The starting design was a nanobody with no reliably predicted way of sitting on its target, the 50S ribosomal protein L30 from Gemmatimonadota.

Target sequence: MAKKKAPEPQKIAIKQIRSGIGRPTKHRRTLEALGIKRHQQTVIHNDTPAIRGMINQISHLVEVSEVEE

Starting nanobody: QVQLQESGGGLVQPGGSLRLSCAASGGTSDNAIMSWVRQAPGEGREWVSSIMVRSGIQFYADSVKGRFTIARDNVKNTLYLLMDSLKSDDTAVYYCAKEEIISPPFPSIHWGQGTQVTVSS

Structure prediction before any mutation:
Amino acid sequence: MAKKKAPEPQKIAIKQIRSGIGRPTKHRRTLEALGIKRHQQTVIHNDTPAIRGMINQISHLVEVSEVEE
Amino acid sequence: QVQLQESGGGLVQPGGSLRLSCAASGGTSDNAIMSWVRQAPGEGREWVSSIMVRSGIQFYADSVKGRFTIARDNVKNTLYLLMDSLKSDDTAVYYCAKEEIISPPFPSIHWGQGTQVTVSS
């Protein structure tokens, strides 16, 4: 059982798997906000409702995975 | 270390307005996302709005879009949430959060203690 996970958010890895070129400016600004600057780049964020909301706006451009440990 | 203190909550009638403030101290990185997240009694946390500190880009949940405005005063290092056209289902504790992206790969996140907003007639 992982009591520690309840007090601290788990981390997620977000990788851009499709180009943002030709996409609405809002999608590119969302990628920038997450810190993704180029195709195939992976960034790490806390798994929070705020980050998940932003990811939902560009779910077709990114792949999300859980970060172990 | 970042410390966040919310204020401005209170009791307001439906259709009313409130401005929440989140004073931030410590931490100087502008590579950060600041957010408002709310939690109604017996429910999970719900994202409300976010702003990029550096670029000023704003994001809103559909449930508040057009009624709430997020803003930040860079000089005072204070985050605001202007809430208009309040409804009873906006009743919740509102938390301020700051996620600093200081060094890959593991950004830090900090939370305030919350301020209560109650919308009732």

Binding was never measured, so every structure and outcome here is a computed prediction. Residues are numbered sequentially along each chain, without an antibody numbering scheme.

Round 1 changed the binder's Met52 to Tyr in CDR2 and Ser108 to Ile in CDR3, neither of which had assignable contacts. The predicted outcome was an improvement, and both replacements were kept. Tyr52 rested against Ala33 in a target helix, while Ile108 only grazed target Asn46. The aromatic ring may have helped seat the binder, though this pair could not separate the two effects.

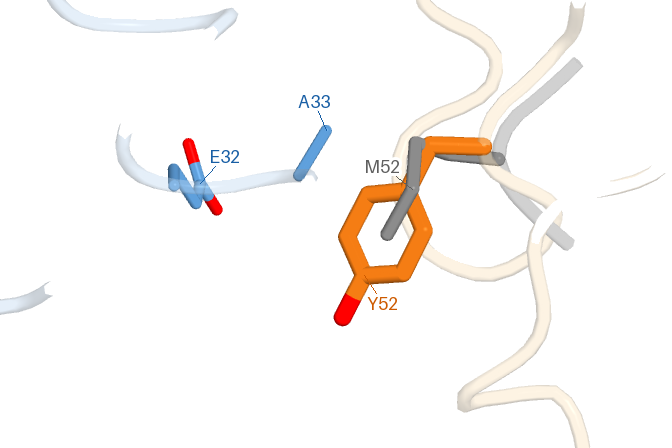
Met52 to Tyr beside target Glu32 and Ala33, with the old side chain gray, the new one orange and target residues blue. Dashes in these pictures mark polar contacts in a single prediction; the text counts only contacts that most of the models share.

Round 2 changed Pro105 to Met and Pro107 to Ser in CDR3. Pro105 had brushed target Ile44, while Pro107 lay against target Ile44 and His45, its backbone hydrogen-bonded to Asn46. Modelled binding improved, and both were carried forward. Met105 packed on Ile44, Ser107 hydrogen-bonded to Asn46, and binder Pro104 formed a backbone-to-backbone hydrogen bond with Ile44. Removing two prolines plausibly let the loop align with this target strand.

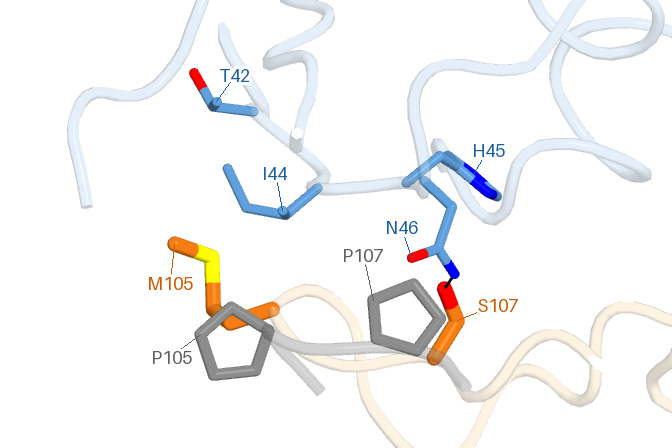
Pro105 to Met and Pro107 to Ser along target Ile44, His45 and Asn46.

Round 3 changed Ser55 to Thr and Phe59 to Tyr in CDR2. Ser55 had skimmed target Arg29, and Phe59 lay on target Lys26, Thr30 and Met54. Predicted binding was worse than that of the running best. Thr55 grazed target Glu32, while Tyr59 kept the ring's contacts, reached target Gln57 and hydrogen-bonded to Thr30. These added contacts did not explain the loss.

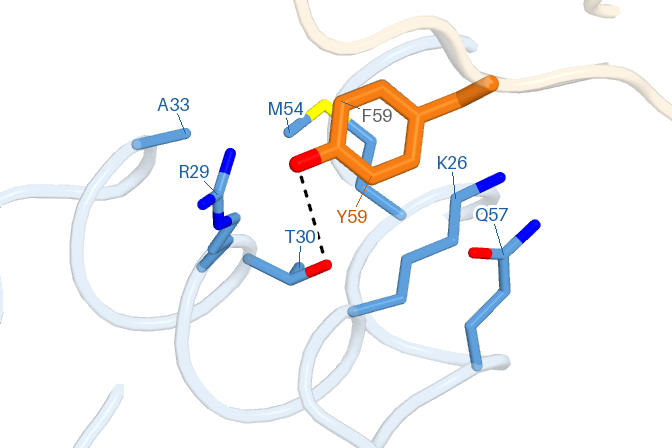
Phe59 to Tyr among target Lys26, Thr30, Met54 and Gln57.

Round 4 changed Met105 to Tyr, where the methionine had packed on target Ile44. The computed outcome was essentially no change, so Met105 stayed. Tyrosine covered the same residue, suggesting that a ring and a flexible chain served about equally on this hydrophobic spot.

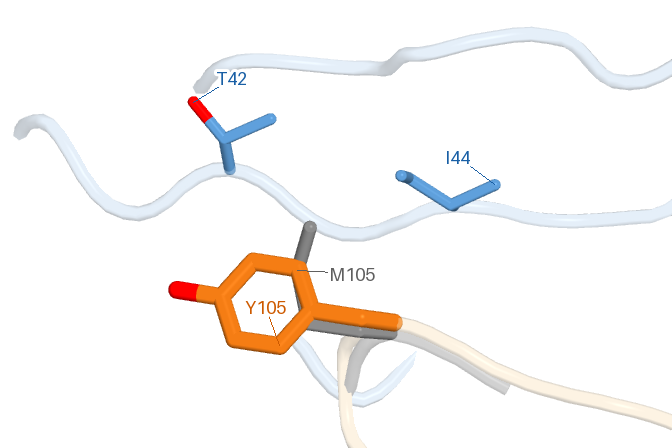
Met105 to Tyr near target Thr42 and Ile44.

Round 5 changed Ile57 to Ala in CDR2, where isoleucine had leaned on target Lys26 and Arg29. Predicted binding improved, making this the running best. Ala57 kept only the Arg29 contact, while binder Phe59 gained packing on target Ala33. Removing a branched hydrophobic group may have let CDR2 settle better, even though binder Lys65 now approached the like-charged Lys26.

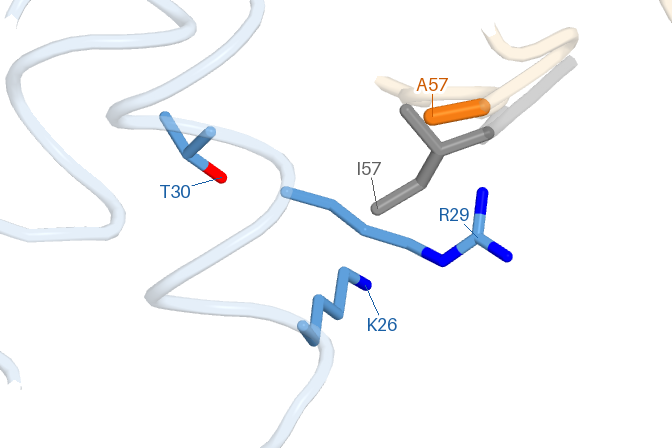
Ile57 to Ala beside target Lys26, Arg29 and Thr30.

Round 6 changed Ala57 to Glu, at that contact with target Arg29. Expected binding was on par with the running best, which kept alanine. Glu57 formed salt bridges with target Lys26 and Arg29, so a larger residue could fit. The cost of taking water away from these charges may have cancelled the attraction.

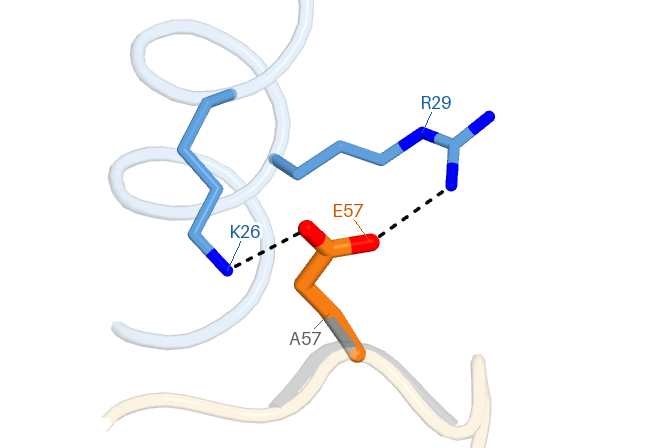
Ala57 to Glu with target Lys26 and Arg29.

Round 7 combined Glu99 to Trp with Met105 to Tyr in CDR3. Glu99 had hydrogen-bonded to target His45 and to both the side chain and backbone of Asn46, also packing on His45 and Ile51. Met105 had covered target Ile44. The predicted outcome was a large loss. The binder could no longer be placed reliably. Since Tyr105 had been tolerated earlier, the likelier cause was a bulky indole at a polar site.

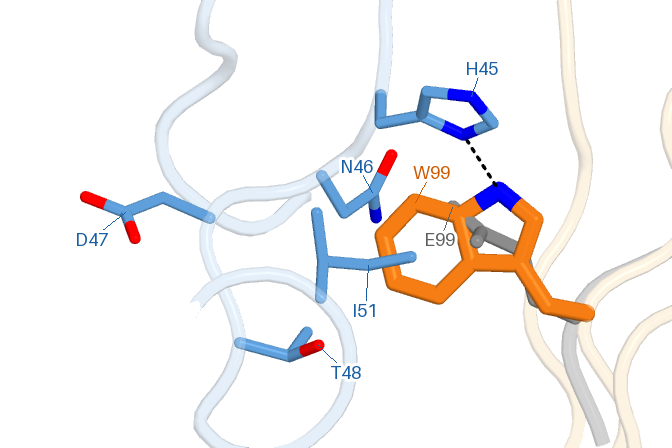
Glu99 to Trp near target His45, Asn46 and Ile51.

Round 8 changed only Glu99 to Ile, at the same site against target His45, Asn46 and Ile51. Modelled binding worsened. Ile99 retained just the Ile51 packing, and binder Ser107 and Ile109 both lost their hold on Asn46. The carboxylate therefore seemed to support neighbouring contacts as well as making its own hydrogen bonds.

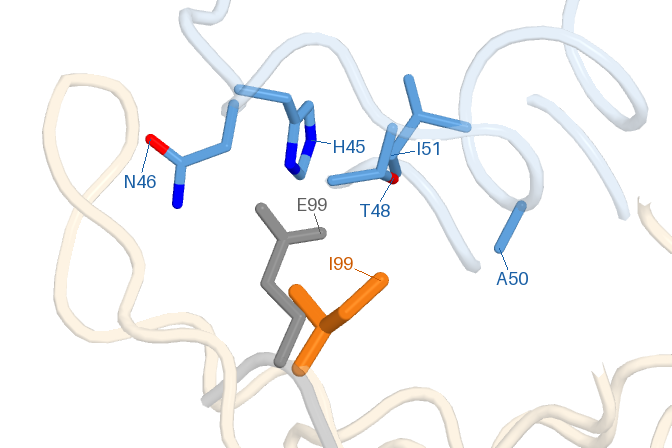
Glu99 to Ile facing target His45, Asn46 and Ile51.

Round 9 changed Phe106 to Glu in CDR3, where the ring had scarcely reached target Ile44. Predicted binding matched the running best, and Phe106 remained. Glutamate made equally little contact, which probably explains why such different chemistry was tolerated.

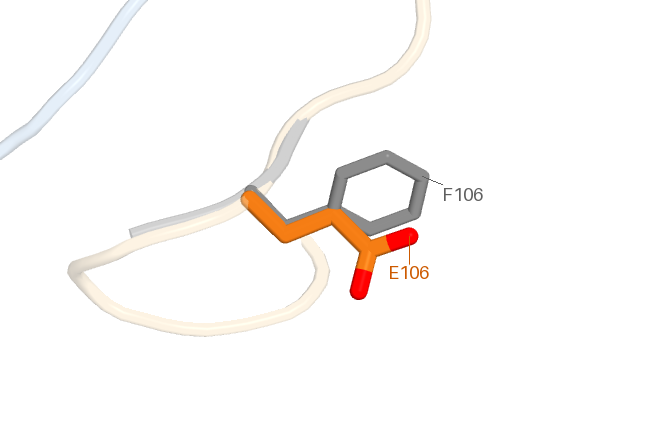
Phe106 to Glu, with no target residue near enough to draw.

Round 10 paired Glu99 to Thr with Ile108 to Val. The glutamate had bonded to target His45 and Asn46, whereas Ile108 merely brushed Asn46. The computed outcome was a loss. Thr99 only grazed His45, Val108 remained peripheral, and binder Ser107 lost its bond to Asn46. Threonine was probably too short to stand in for glutamate, although neither replacement was tested alone.

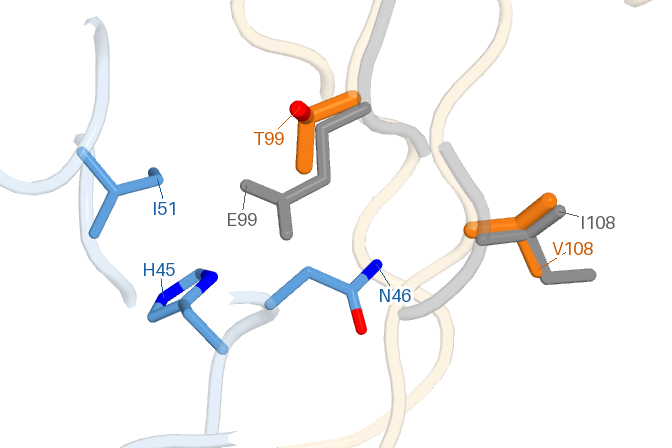
Glu99 to Thr and Ile108 to Val around target His45, Asn46 and Ile51.

Round 11 changed Ile108 to Thr, at its glancing contact with target Asn46. Predicted binding held, and Ile108 was retained. Threonine touched Asn46 just as lightly, suggesting that this position did not require a large hydrophobic group.

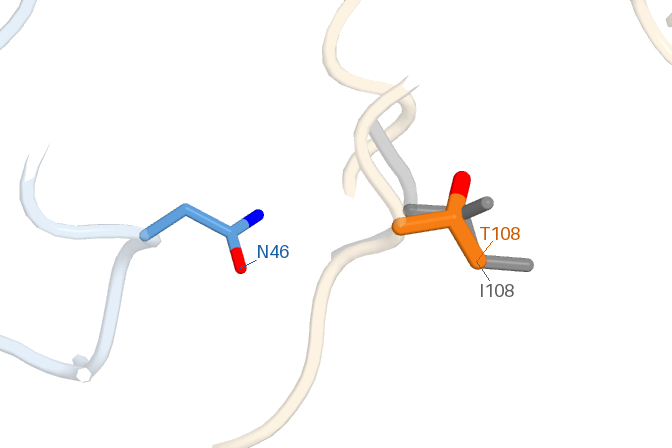
Ile108 to Thr near target Asn46.

Round 12 changed Glu99 to Leu and Ile109 to Glu in CDR3. Both original residues had engaged target Asn46, Glu99 through hydrogen bonds and Ile109 through packing. Modelled binding was far worse than that of the running best. Leu99 packed only on target Ile51, Glu109 lay against target Thr48, and binder Ser107 again lost its hydrogen bond. Releasing Asn46 was the likely problem, and a carboxylate at 109 did not make up for it.

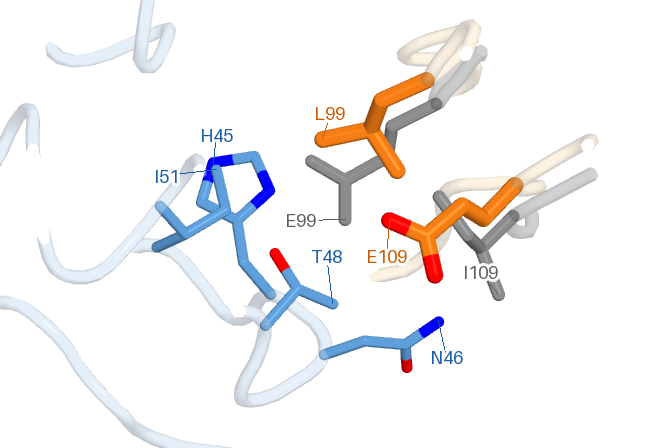
Glu99 to Leu and Ile109 to Glu with target His45, Asn46, Thr48 and Ile51.

Round 13 changed Ile101 to Tyr and Phe106 to Lys in CDR3. Ile101 had rested on target His45, with Phe106 skimming target Ile44. The predicted outcome was a loss. Tyr101 packed on target Ala33, Leu34 and His45 and hydrogen-bonded to the Ala33 backbone, while Lys106 found no lasting partner. Binder Glu99 lost its packing on target Ile51, so the larger ring may have disturbed that site, though the lysine could also have contributed.

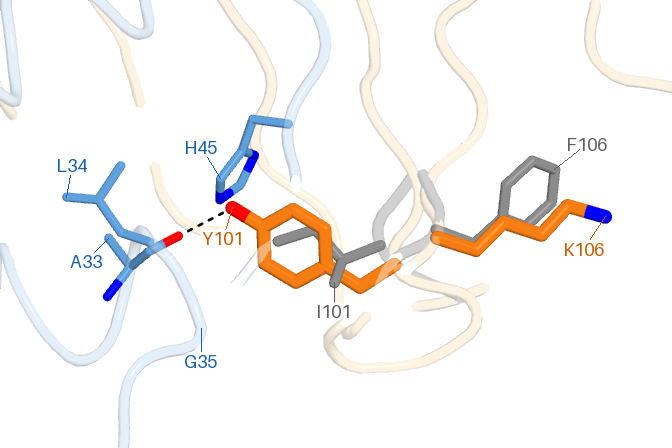
Ile101 to Tyr and Phe106 to Lys with target Ala33, Leu34 and His45.

Round 14 changed Ser55 to Tyr and Ser107 to Arg. Ser55 had lightly touched target Arg29 and Glu32, and Ser107 had hydrogen-bonded to target Asn46. Computed binding worsened sharply. Tyr55 packed on Glu32, while Arg107 bonded to target His45 and the backbones of Leu34 and Ile44. Binder Tyr52, Ala57 and Ile101 each lost a packing contact, as though the added bulk had displaced the loops.

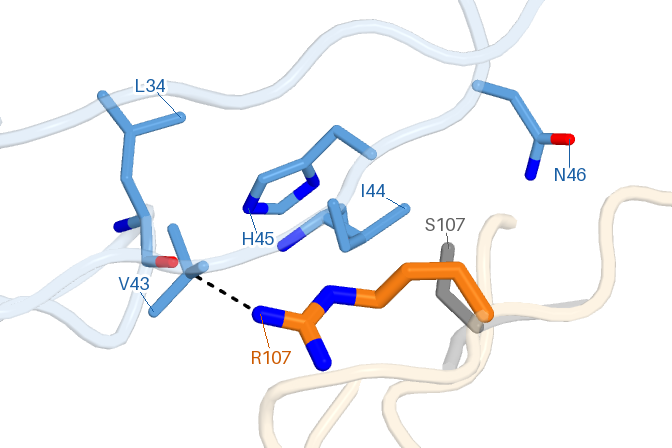
Ser107 to Arg among target Leu34, Ile44, His45 and Asn46.

Round 15 changed Tyr52 to Leu and Met105 to Arg. Tyr52 by now covered target Glu32 and Ala33, and Met105 lay on target Ile44. Predicted binding fell far below that of the running best. Arg105 still packed on Ile44, but Leu52 reached only Ala33. Binder Ile33, Ala57 and Tyr60 also lost contacts with target Met54, Arg29 and Gln57, respectively. That pattern pointed toward the missing ring without clearing the arginine.

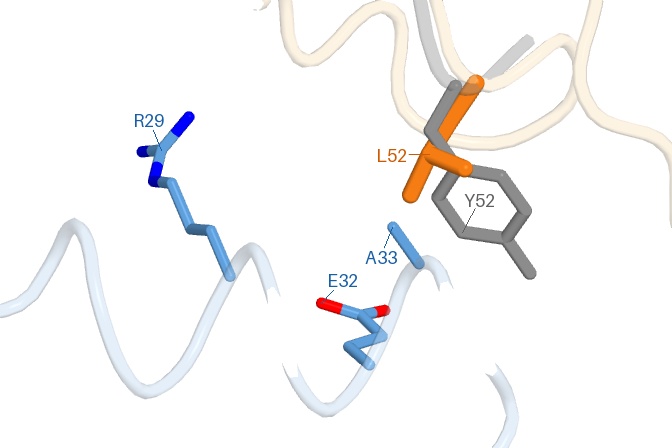
Tyr52 to Leu beside target Arg29, Glu32 and Ala33.

Round 16 changed Glu99 to Asp and Ser107 to Asn, replacing two hydrogen-bond partners of target Asn46. The modelled outcome was a large loss. Asp99 hardly reached target His45, Asn46 or Ile51, although Asn107 hydrogen-bonded to target Lys11, Ile44 and Asn46. Aspartate keeps the charge but is one methylene shorter, so reach probably mattered, with the share due to Asn107 unresolved.

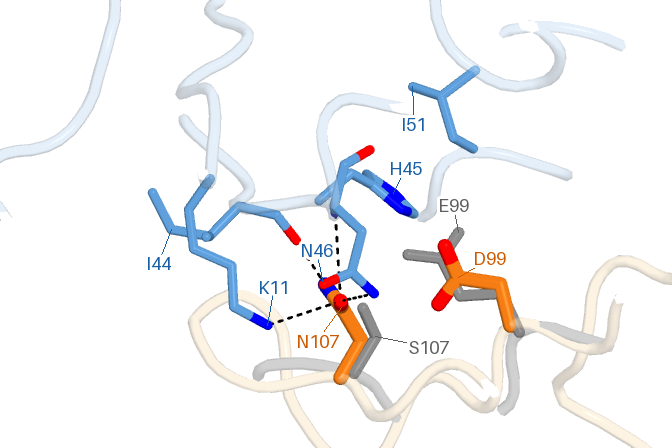
Glu99 to Asp and Ser107 to Asn with target Lys11, Ile44, His45, Asn46 and Ile51.

Round 17 changed Tyr52 to Met, restoring the starting residue where the ring had covered target Glu32 and Ala33. Predicted binding worsened greatly. Like leucine, methionine kept only the Ala33 contact. This single replacement isolated the value of tyrosine, which likely came from a broad, rigid face spanning both helix residues.

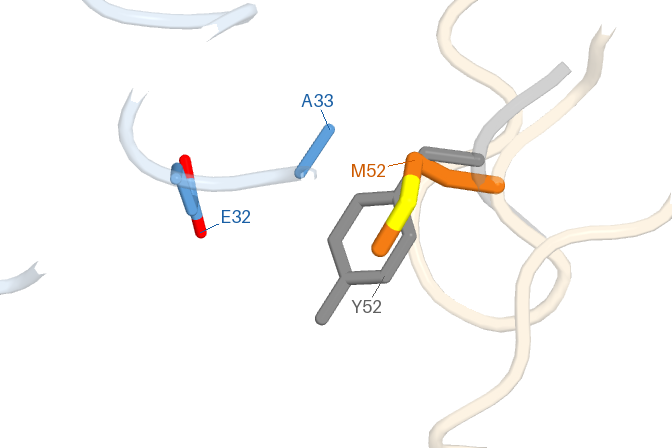
Tyr52 to Met against target Glu32 and Ala33.

Round 18 changed Tyr52 to Arg, at that same helix contact, and Ser107 to Lys, at the hydrogen bond to target Asn46. Expected binding was worse than that of the running best. Arg52 packed on target Ala33 and bonded to its backbone, but made no salt bridge with Glu32. Lys107 lay on target His45 and made backbone-mediated hydrogen bonds with Ile44 and Asn46. Binder Ile33, Ala57 and Ile101 lost packing, suggesting that the long cationic chains gained bonds at the expense of overall fit.

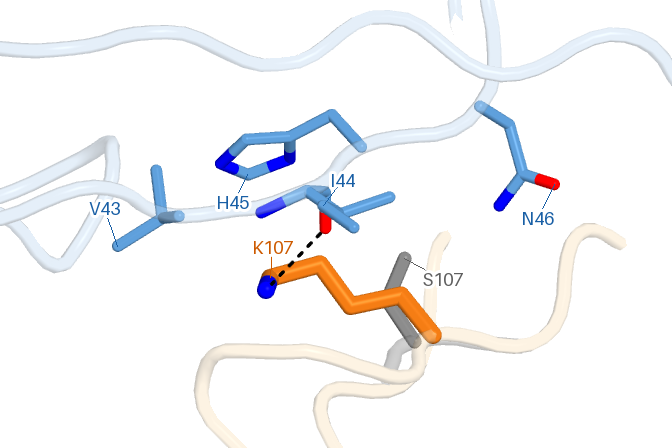
Ser107 to Lys along target Ile44, His45 and Asn46.

The best design overall came from round 5 and carried Met52 to Tyr, Ile57 to Ala, Pro105 to Met, Pro107 to Ser and Ser108 to Ile. It was predicted to bind far better than the start, with a confidently modelled interface.

Final nanobody: QVQLQESGGGLVQPGGSLRLSCAASGGTSDNAIMSWVRQAPGEGREWVSSIYVRSGAQFYADSVKGRFTIARDNVKNTLYLLMDSLKSDDTAVYYCAKEEIISPMFSIIHWGQGTQVTVSS

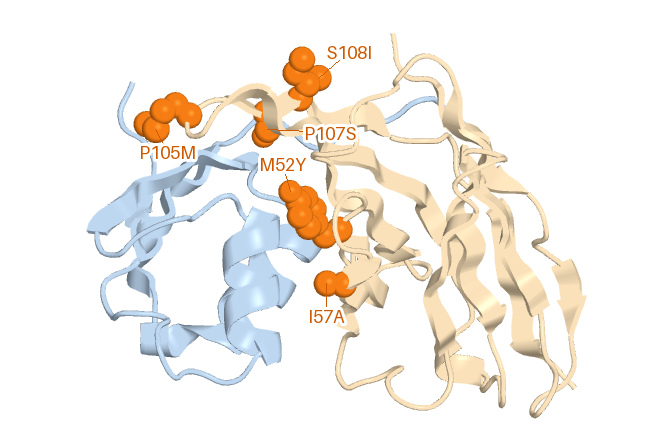
The whole final complex, with the target pale blue, the binder pale orange and side chains that differ from the start as orange spheres.

For this target, the predictions favored two main anchors on the binder: tyrosine at 52 lying across target Glu32 and Ala33, and glutamate at 99 reaching target His45 and Asn46. Along the target strand, they favored a small polar serine at 107, packing from Ile101, Met105 and Ile109, and the backbone bond from Pro104. Against the target helices, binder Phe59 and Ile33 supplied hydrophobic surface. Framework Val37, Arg45, Trp47 and Trp111 packed on the stretch from target Thr48 to Gln57, though they were never varied.

Binder position 57 did better with alanine or glutamate than with isoleucine, and there was latitude for tyrosine at 105, glutamate at 106 and threonine at 108. The predictions argued against removing the ring at 52 or making residue 99 shorter or hydrophobic. Larger residues at 55, 59, 101 and 107 also looked unfavorable, though they were tested only in pairs. Several of those variants added hydrogen bonds and still fared worse, so preserving the fit at both anchors appeared to matter more than adding contacts.